Editing an antibody against V-type ATP synthase subunit F

The surface this antibody covers on Desulfurococcus V-type ATP synthase subunit F is made of several helices, an exposed strand and neighbouring loops. Much of it is nonpolar, with charged residues scattered alongside.

Target sequence: MRKGRVLVIGDEYLALIGAAGGAHSIVYHNCGETTGKLREVASDYAVLITYKDILSECREILSLIDEEKTLIVELEKPREVSEARVREYYTEIARRYLGMEIPV

Starting antibody Fv: VH: QVQLVQSGAEVKKPGASVKVSCKGSGYSFFLMQLHWVRQAPGQRLEWIGEIITIFGFPYYNQKFKGRVTLTVDISASTAYMELSSLRSEDTAVYYCARQGFDIFSLGSLEVWGQGTLVTVSS VL: DVVMTQSPLSLPVTPGEPASISCRSSQSLVDSYGFNYLNWYLQKPGQSPQLLIYGVSNRFSGVPDRFSGSGSGTDFTLKISRVEAEDVGVYYCMQSLERPFTFGQGTKVEIK

The two are predicted to dock like this:
């Protein structure tokens, strides 16, 4: 059995980084669209990476995921306005959760 | 919406270098997985490499190893492809293109620049 | 590298008639989760390529429903149900499963 795969549900930043790190990524626009996509890919992901505010807006995501088999990583969406702080935040996510080697 | 605007045509001699620019328009430039693809006259499209704009981190086709450099200037919303040690077989139209991130995009190149003709002749 | 082979390489058509283009890959384009990484592009004369079909069968935004894709694994087909004059150009399949991304030779569709 292969290692468990990663699913990312987030904004364009999180989705870009997920895709670059080899995760399956969904750009969240609204709950109905997102859950529709999830039903097409609802499989045995080992990890879901998403934002806390997405899950609070769209609790249905949790019903489409087997919480006993899938580790759910709930991130705080950064409120940074500077490119450097946003880059640092997503670099850490990429390294920590996606195993990406990004030069400092 | 999102557009990619490339620099103009170039004529170069063998052994020289060329640097093609790709300027993003639309909302956020540093949110791109940007690809470079070329097409020699009458030939198929050929993938050169890609760069993740937010990190400036490139991946290259090994065919071009040591001759191609991909870079990004975030403040100018511009990506660059530099090809060195030019040969006549490098004569081609060079394109930049943006990849979609969504799982259902499946690595497709959704937005293309207009192309830049590079002619290498003695 | 994954080799992509198209046939035919030249396809003269009469307007209003169907057209079919085959693409074969040297290895499966299916990932471990069942997704096929096969995409189709049209390059009209004097233009840059434009995405037509992604993931085998999904039409990109603005692409007319006369275009359809099918296949799985290593064998793929693009069909045009009724060719129009604006459909002339070179059609390319591309695999995006593995780097380097690779394209077929192209199929030139032209009005006879």
């Amino acid at each position: 059995m292969r290692k468990g795969r990663v699913l990312v549900i987030g904004d364009e930043y999180l989705a870009l980084i997920g895709a670059a790190g080899g995760a399956h990524s969904i750009v969240y626009h609204n709950c109905g669209e997102t859950t529709g996509k999830l039903r097409e890919v609802a499989s045995d992901y080992a990890v879901l990476i998403t934002y806390k505010d997405i899950l609070s807006e769209c609790r249905e995501i949790l019903s489409l995921i087997d919480e006993e088999k899938t580790l759910i990583v709930e991130l705080e969406k950064p409120r940074e306005v500077s490119e450097a702080r946003v880059r640092e935040y997503y670099t850490e996510i990429a390294r920590r959760y996606l195993g990406m080697e990004i030069p400092v | 919406q999102v557009q990619l605007v490339q620099s103009g045509a170039e004529v170069k001699k063998p052994g020289a270098s060329v640097k093609v620019s790709c300027k993003g328009s639309g909302y956020s430039f540093f949110l791109m997985q940007l690809h470079w693809v070329r097409q020699a006259p009458g030939q198929r499209l050929e993938w050169i490499g890609e760069i993740i704009t937010i990190f400036g981190f490139p991946y290259y086709n090994q065919k071009f190893k040591g001759r191609v450099t991909l870079t990004v200037d975030i403040s100018a919303s511009t990506a660059y492809m530099e090809l060195s040690s030019l040969r006549s077989e490098d004569t081609a139209v060079y394109y930049c293109a943006r990849q979609g991130f969504d799982i259902f995009s499946l690595g497709s190149l959704e937005v293309w620049g207009q192309g830049t003709l590079v002619t290498v002749s003695s | 590298d994954v080799v992509m082979t198209q046939s035919p390489l030249s396809l003269p058509v009469t307007p209003g008639e169907p057209a079919s283009i085959s693409c074969r890959s040297s290895q499966s384009l299916v990932d471990s989760y069942g997704f096929n990484y096969l995409n189709w592009y049209l390059q009209k004369p004097g233009q840059s390529p434009q995405l037509l079909i992604y993931g085998v069968s999904n039409r990109f935004s603005g692409v007319p429903d006369r275009f359809s894709g099918s296949g799985s694994g290593t064998d793929f087909t693009l069909k045009i149900s009724r060719v129009e004059a604006e459909d002339v150009g070179v059609y390319y399949c591309m695999q995006s499963l593995e780097r380097p991304f690779t394209f077929g030779q192209g199929t030139k569709v032209e009005i006879k």

Numbering is sequential along each chain. Antibody residues are labelled heavy-chain or light-chain, and all others belong to the target. Each design is made from, and compared with, the best design so far, and its edits are dropped unless stated otherwise. Every structure and every effect described here is computed, not measured.

1. Heavy-chain S28I + light-chain F35H is predicted to be deleterious. In CDR-L1, the phenylalanine lies against H24 and V41, while the more polar histidine finds no lasting contact. The new CDR-H1 isoleucine only grazes E12 and Y13, probably too little to compensate.

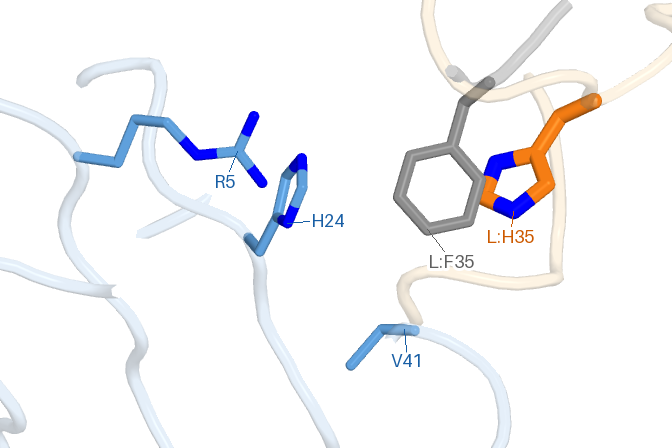
Light-chain F35H near R5, H24 and V41, with the old side chain gray, the new one orange and target residues blue. These views use one predicted model apiece and draw its polar contacts as dashes; the description keeps to bonds found in a majority of the models.

2. With heavy-chain Q33W + D102L, predicted affinity falls sharply. The variant cannot be placed reliably on the target, so its contacts are unknown. Leucine cannot keep the CDR-H3 aspartate's salt bridge to K37, and tryptophan may be too bulky where the CDR-H1 glutamine brushes L16.

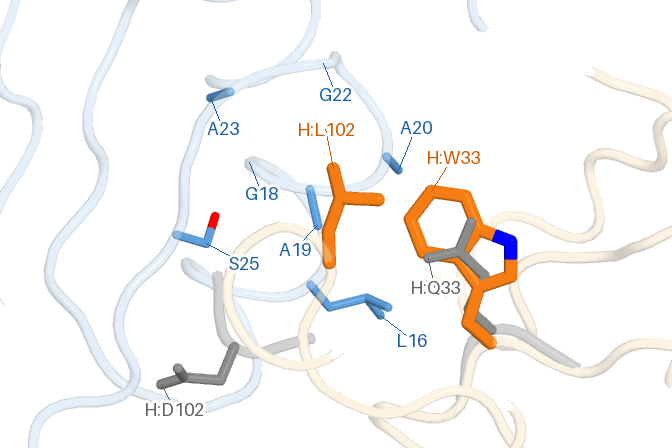
Heavy-chain Q33W + D102L laid onto the earlier design's pose, near L16, A19, A20 and S25.

3. Heavy-chain I54L + D102E ranks higher and becomes the best design so far. In CDR-H2, leucine keeps the backbone hydrogen bond to R87 and shifts its packing from Y13 and R87 to I17. Glutamate, one carbon longer than aspartate, keeps the K37 salt bridge while also touching V27 and hydrogen bonding to its backbone. Either edit could supply the gain.

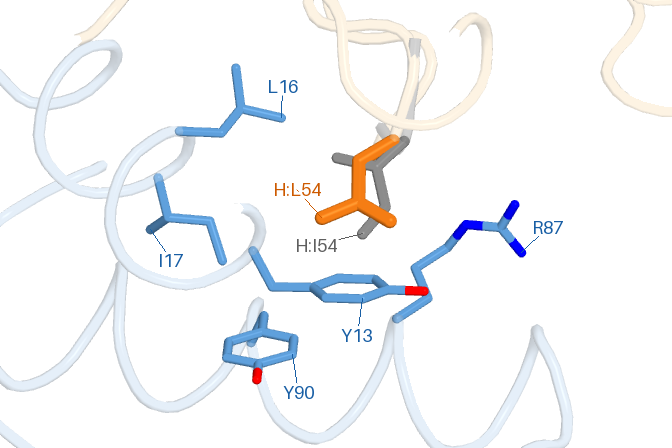
Heavy-chain I54L beside Y13, L16, I17 and R87.

4. Heavy-chain Q33I + light-chain Y33D is expected to enhance affinity, and both edits carry forward. Isoleucine meets L16 and A20 as glutamine does, but plausibly suits these nonpolar residues better. Aspartate exchanges the tyrosine's broad contacts, including hydrogen bonds to the G4 and D44 backbones, for a hydrogen bond and packing with H24. The two effects cannot be separated.

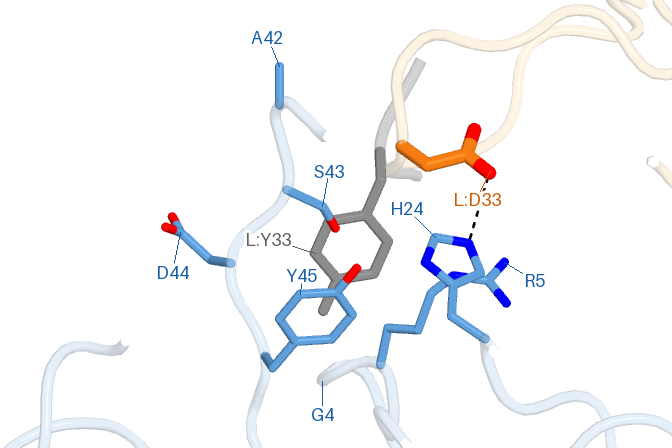
Light-chain Y33D among G4, R5, H24, D44 and Y45.

5. Heavy-chain M32A + I52Y ranks far lower. Methionine and alanine both merely skim L16, so any cost there may lie within the antibody. In CDR-H2, tyrosine extends the isoleucine's A20 contact to L16 and A19, but heavy-chain I33 loses A20 and heavy-chain F55 loses Y90 and T91. The large ring may displace its neighbours.

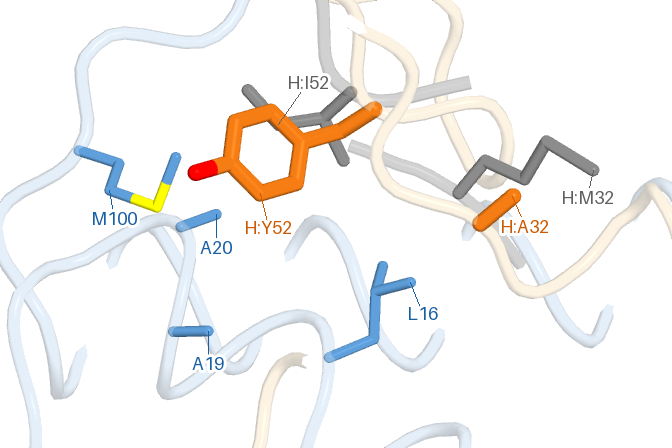
Heavy-chain M32A + I52Y near L16, A19, A20 and M100.

6. Predicted affinity rises with heavy-chain F101L, which joins the best design so far. Both side chains sit against A15 and L16 from CDR-H3. Elsewhere, heavy-chain I52 gains L16 and heavy-chain L54 gains Y13 and R87, though some contact with E83 and V41 goes. The smaller leucine may let CDR-H2 settle closer.

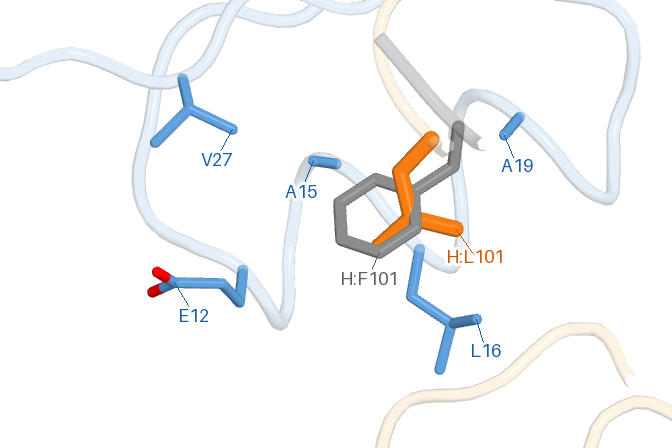
Heavy-chain F101L beside E12, A15, L16 and V27.

7. Heavy-chain F55Y + light-chain D33N is expected to hurt. The CDR-H2 phenylalanine nestles among I17, Y90, T91 and I102, whereas tyrosine touches I17 and R87. Asparagine leaves R5 and H24 for G4, D44 and Y45, and the salt bridge from light-chain D31 to R5 disappears. The added hydroxyl and the lost charge could each contribute.

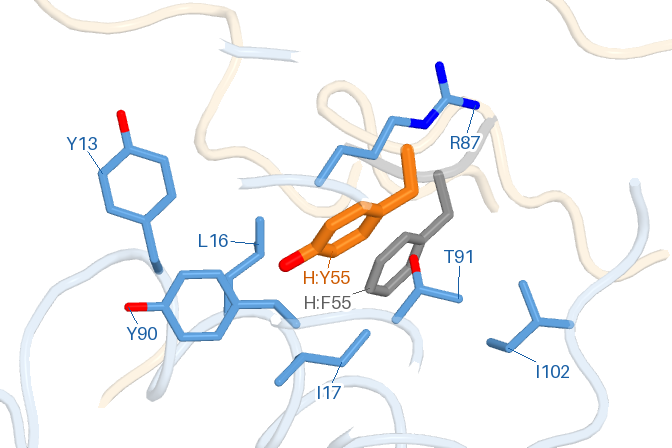
Heavy-chain F55Y among I17, R87, Y90, T91 and I102.

8. Heavy-chain L101G is predicted to be strongly deleterious. No dependable bound arrangement emerges. Glycine removes the side chain covering A15 and L16 and may loosen CDR-H3, so the benefit of shrinking this residue has a limit.

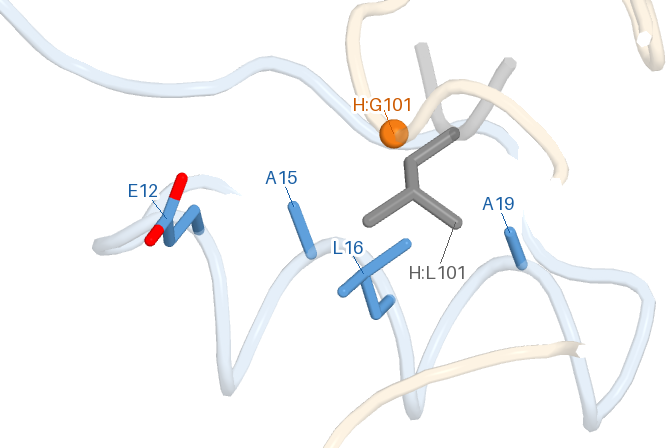
Heavy-chain L101G near E12, A15, L16 and A19.

9. Heavy-chain L54I, a return to the starting residue, ranks lower. Isoleucine keeps L16 and R87 and makes a backbone hydrogen bond to R87, but loses Y13. This single edit shows that leucine is favored here, perhaps because it branches farther from the backbone.

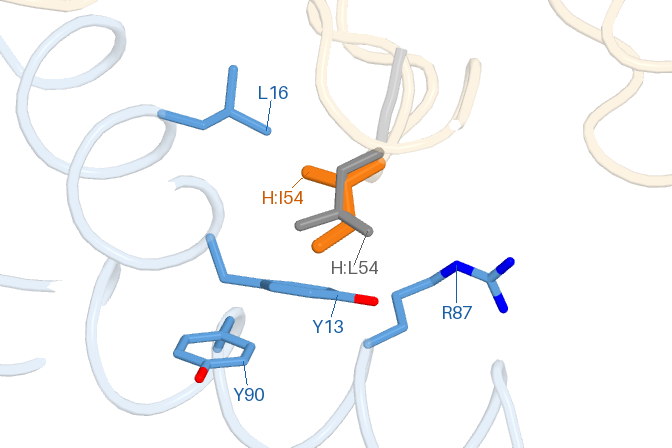
Heavy-chain L54I beside Y13, L16, R87 and Y90.

10. Heavy-chain L31I is predicted to be neutral and is not kept. In CDR-H1, isoleucine preserves the contacts with E12 and Y13 and adds L16. Elsewhere, heavy-chain I74 gains E83 and heavy-chain F57 loses I102. This site seems to accept either branching pattern.

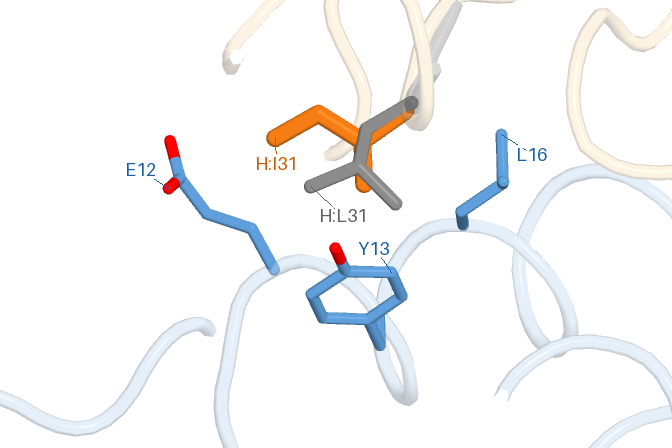
Heavy-chain L31I beside E12, Y13 and L16.

11. Heavy-chain I52V + L54V is expected to reduce affinity greatly. Heavy-chain V52 still reaches L16 and A20, but heavy-chain V54 loses the packing against Y13 and R87, leaving L16 and a backbone hydrogen bond to R87. Shortening both side chains probably leaves CDR-H2 loosely fitted.

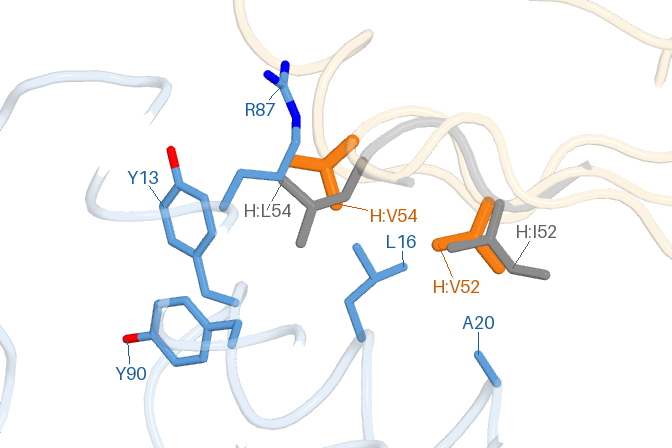
Heavy-chain I52V + L54V near Y13, L16, A20 and R87.

12. With heavy-chain F55Q, predicted affinity falls steeply. Glutamine touches M100 and I102 but gives up I17, Y90 and T91, and nearby antibody residues lose contacts with Y13, L16 and A20. A flexible polar chain seems a poor substitute for a ring that fills this hollow and may steady its neighbours.

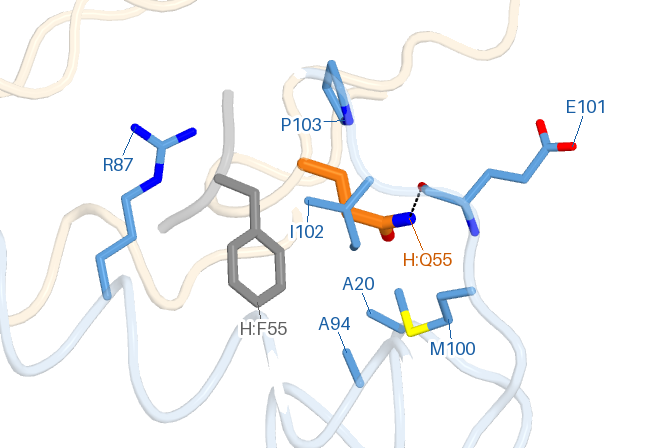
Heavy-chain F55Q near R87, A94, M100 and I102.

13. Heavy-chain L31F + M32E ranks much lower. The direct contacts do little to explain it: phenylalanine still meets E12 and Y13, and glutamate, like methionine, only brushes L16. Extra bulk or charge may distort CDR-H1, and elsewhere the contacts of heavy-chain F57 with E101 and heavy-chain L101 with A15 lapse.

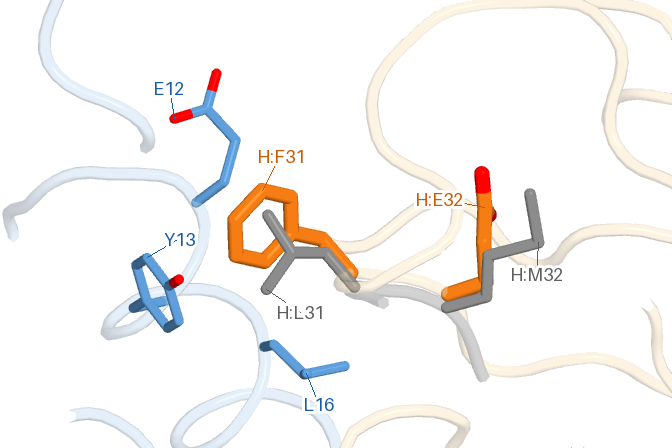
Heavy-chain L31F + M32E beside E12, Y13 and L16.

14. Heavy-chain L31D is expected to hurt badly. Aspartate stays against E12 and Y13, putting a negative charge beside the acidic E12, where repulsion is likely. Other contacts shift too, and light-chain D31 loses its salt bridge to R5.

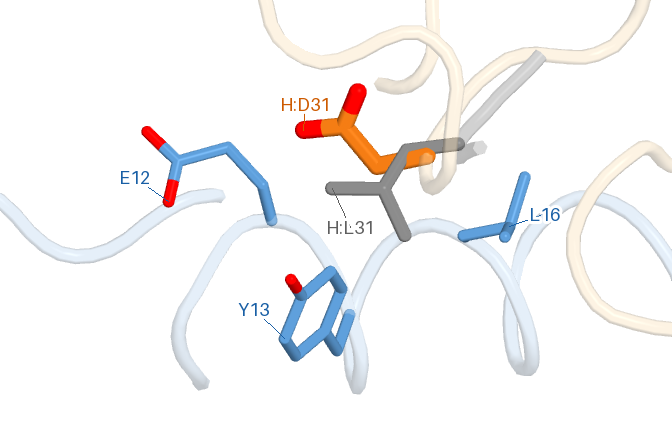
Heavy-chain L31D beside E12, Y13 and L16.

15. Heavy-chain L54I + L101H is predicted to be highly deleterious. Isoleucine, already unfavorable alone, holds R87 but loses Y13 and L16. Histidine still touches A15 and L16, and its polarity probably adds a penalty against these nonpolar side chains.

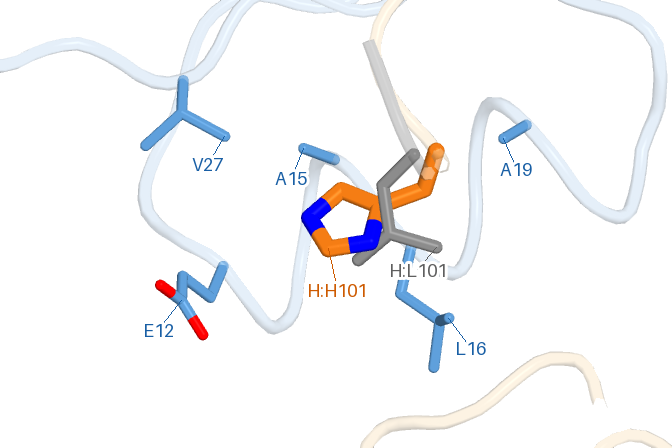
Heavy-chain L101H near E12, A15, L16 and V27.

16. Predicted affinity falls a long way with heavy-chain F55Y + F104Q. Tyrosine this time keeps I17, T91 and I102 and hydrogen bonds to the Y90 backbone. In CDR-H3, glutamine bonds to the K37 backbone but abandons the phenylalanine's contacts with E40 and V41. The new hydrogen bonds apparently do not repay the lost packing.

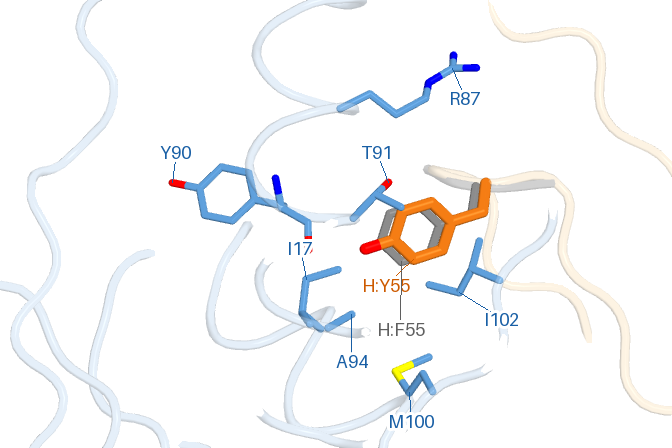
Heavy-chain F55Y among I17, Y90, T91 and I102.

17. Heavy-chain I33L + L101Y ranks far lower. The new leucine keeps L16 and A20 but misses A19. Tyrosine retains A15 and L16 and adds a hydrogen bond to E12, yet heavy-chain I52 loses L16 and heavy-chain L54 loses R87. Both contacts appear in design 6, suggesting that restoring a ring undoes that fit.

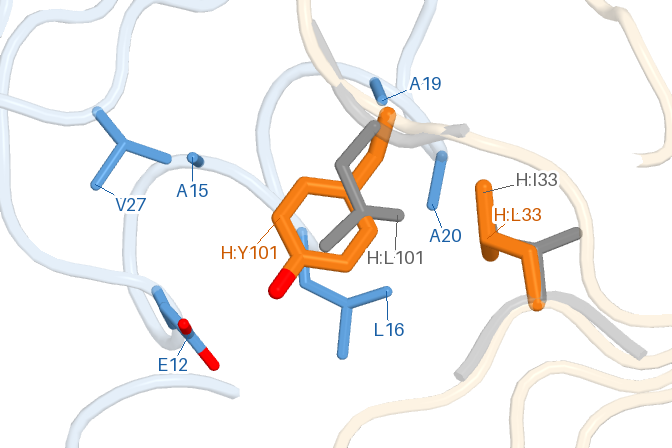
Heavy-chain I33L + L101Y near E12, A15, L16, A19 and A20.

18. Heavy-chain I33H is expected to reduce affinity severely. Isoleucine covers L16, A19 and A20, while histidine makes only glancing contact with L16. A flat, polar ring seems poorly matched to this greasy helix face.

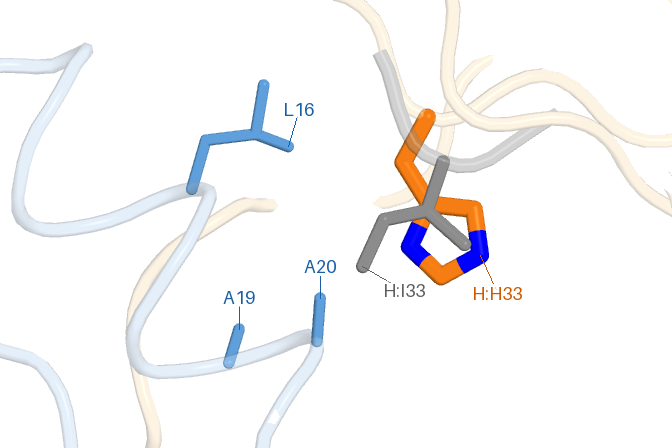
Heavy-chain I33H beside L16, A19 and A20.

The best design overall is design 6, which ranks far higher than the start and has a confidently predicted interface. It carries heavy-chain Q33I + I54L + F101L + D102E and light-chain Y33D.

Final sequence: VH: QVQLVQSGAEVKKPGASVKVSCKGSGYSFFLMILHWVRQAPGQRLEWIGEIITLFGFPYYNQKFKGRVTLTVDISASTAYMELSSLRSEDTAVYYCARQGLEIFSLGSLEVWGQGTLVTVSS VL: DVVMTQSPLSLPVTPGEPASISCRSSQSLVDSDGFNYLNWYLQKPGQSPQLLIYGVSNRFSGVPDRFSGSGSGTDFTLKISRVEAEDVGVYYCMQSLERPFTFGQGTKVEIK

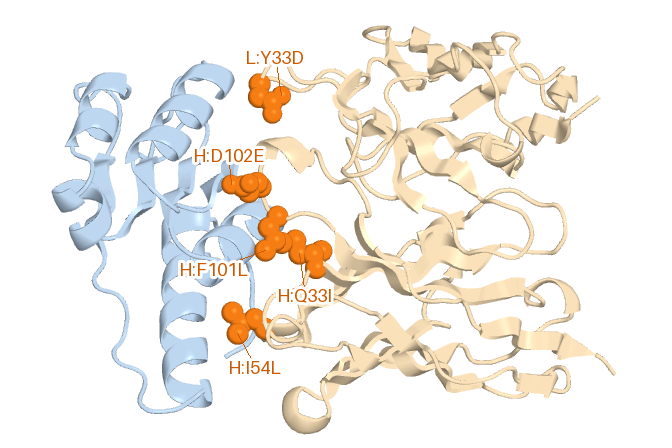
The whole final complex, with the target pale blue, the antibody pale orange and side chains that differ from the start as orange spheres.

Against this target, the predictions favor medium-sized aliphatic side chains over the helix from E12 to A20: heavy-chain I33, I52, L54 and L101, with leucine or isoleucine at heavy-chain position 31. Shape matters, since leucine outranks isoleucine at heavy-chain position 54 and phenylalanine at heavy-chain position 101. Aromatic rings cover the flanks, with heavy-chain F55 among I17, Y90, T91 and I102, and heavy-chain F104 and light-chain F35 against V41, although the last two are only changed alongside other edits.

The favored polar contacts, also inferred from paired edits, come from acidic residues. Heavy-chain E102 reaches K37 and the V27 backbone, while light-chain D31 and D33 engage R5 and H24. The unedited heavy-chain F57 lies along M100 to P103, and heavy-chain I103 pairs backbones with S25.

The predictions disfavor polar side chains on the nonpolar patches, a negative charge beside E12, and residues much larger or smaller than leucine over the central helix. Here, designs that add a hydrogen bond while giving up packing on those patches tend to rank lower.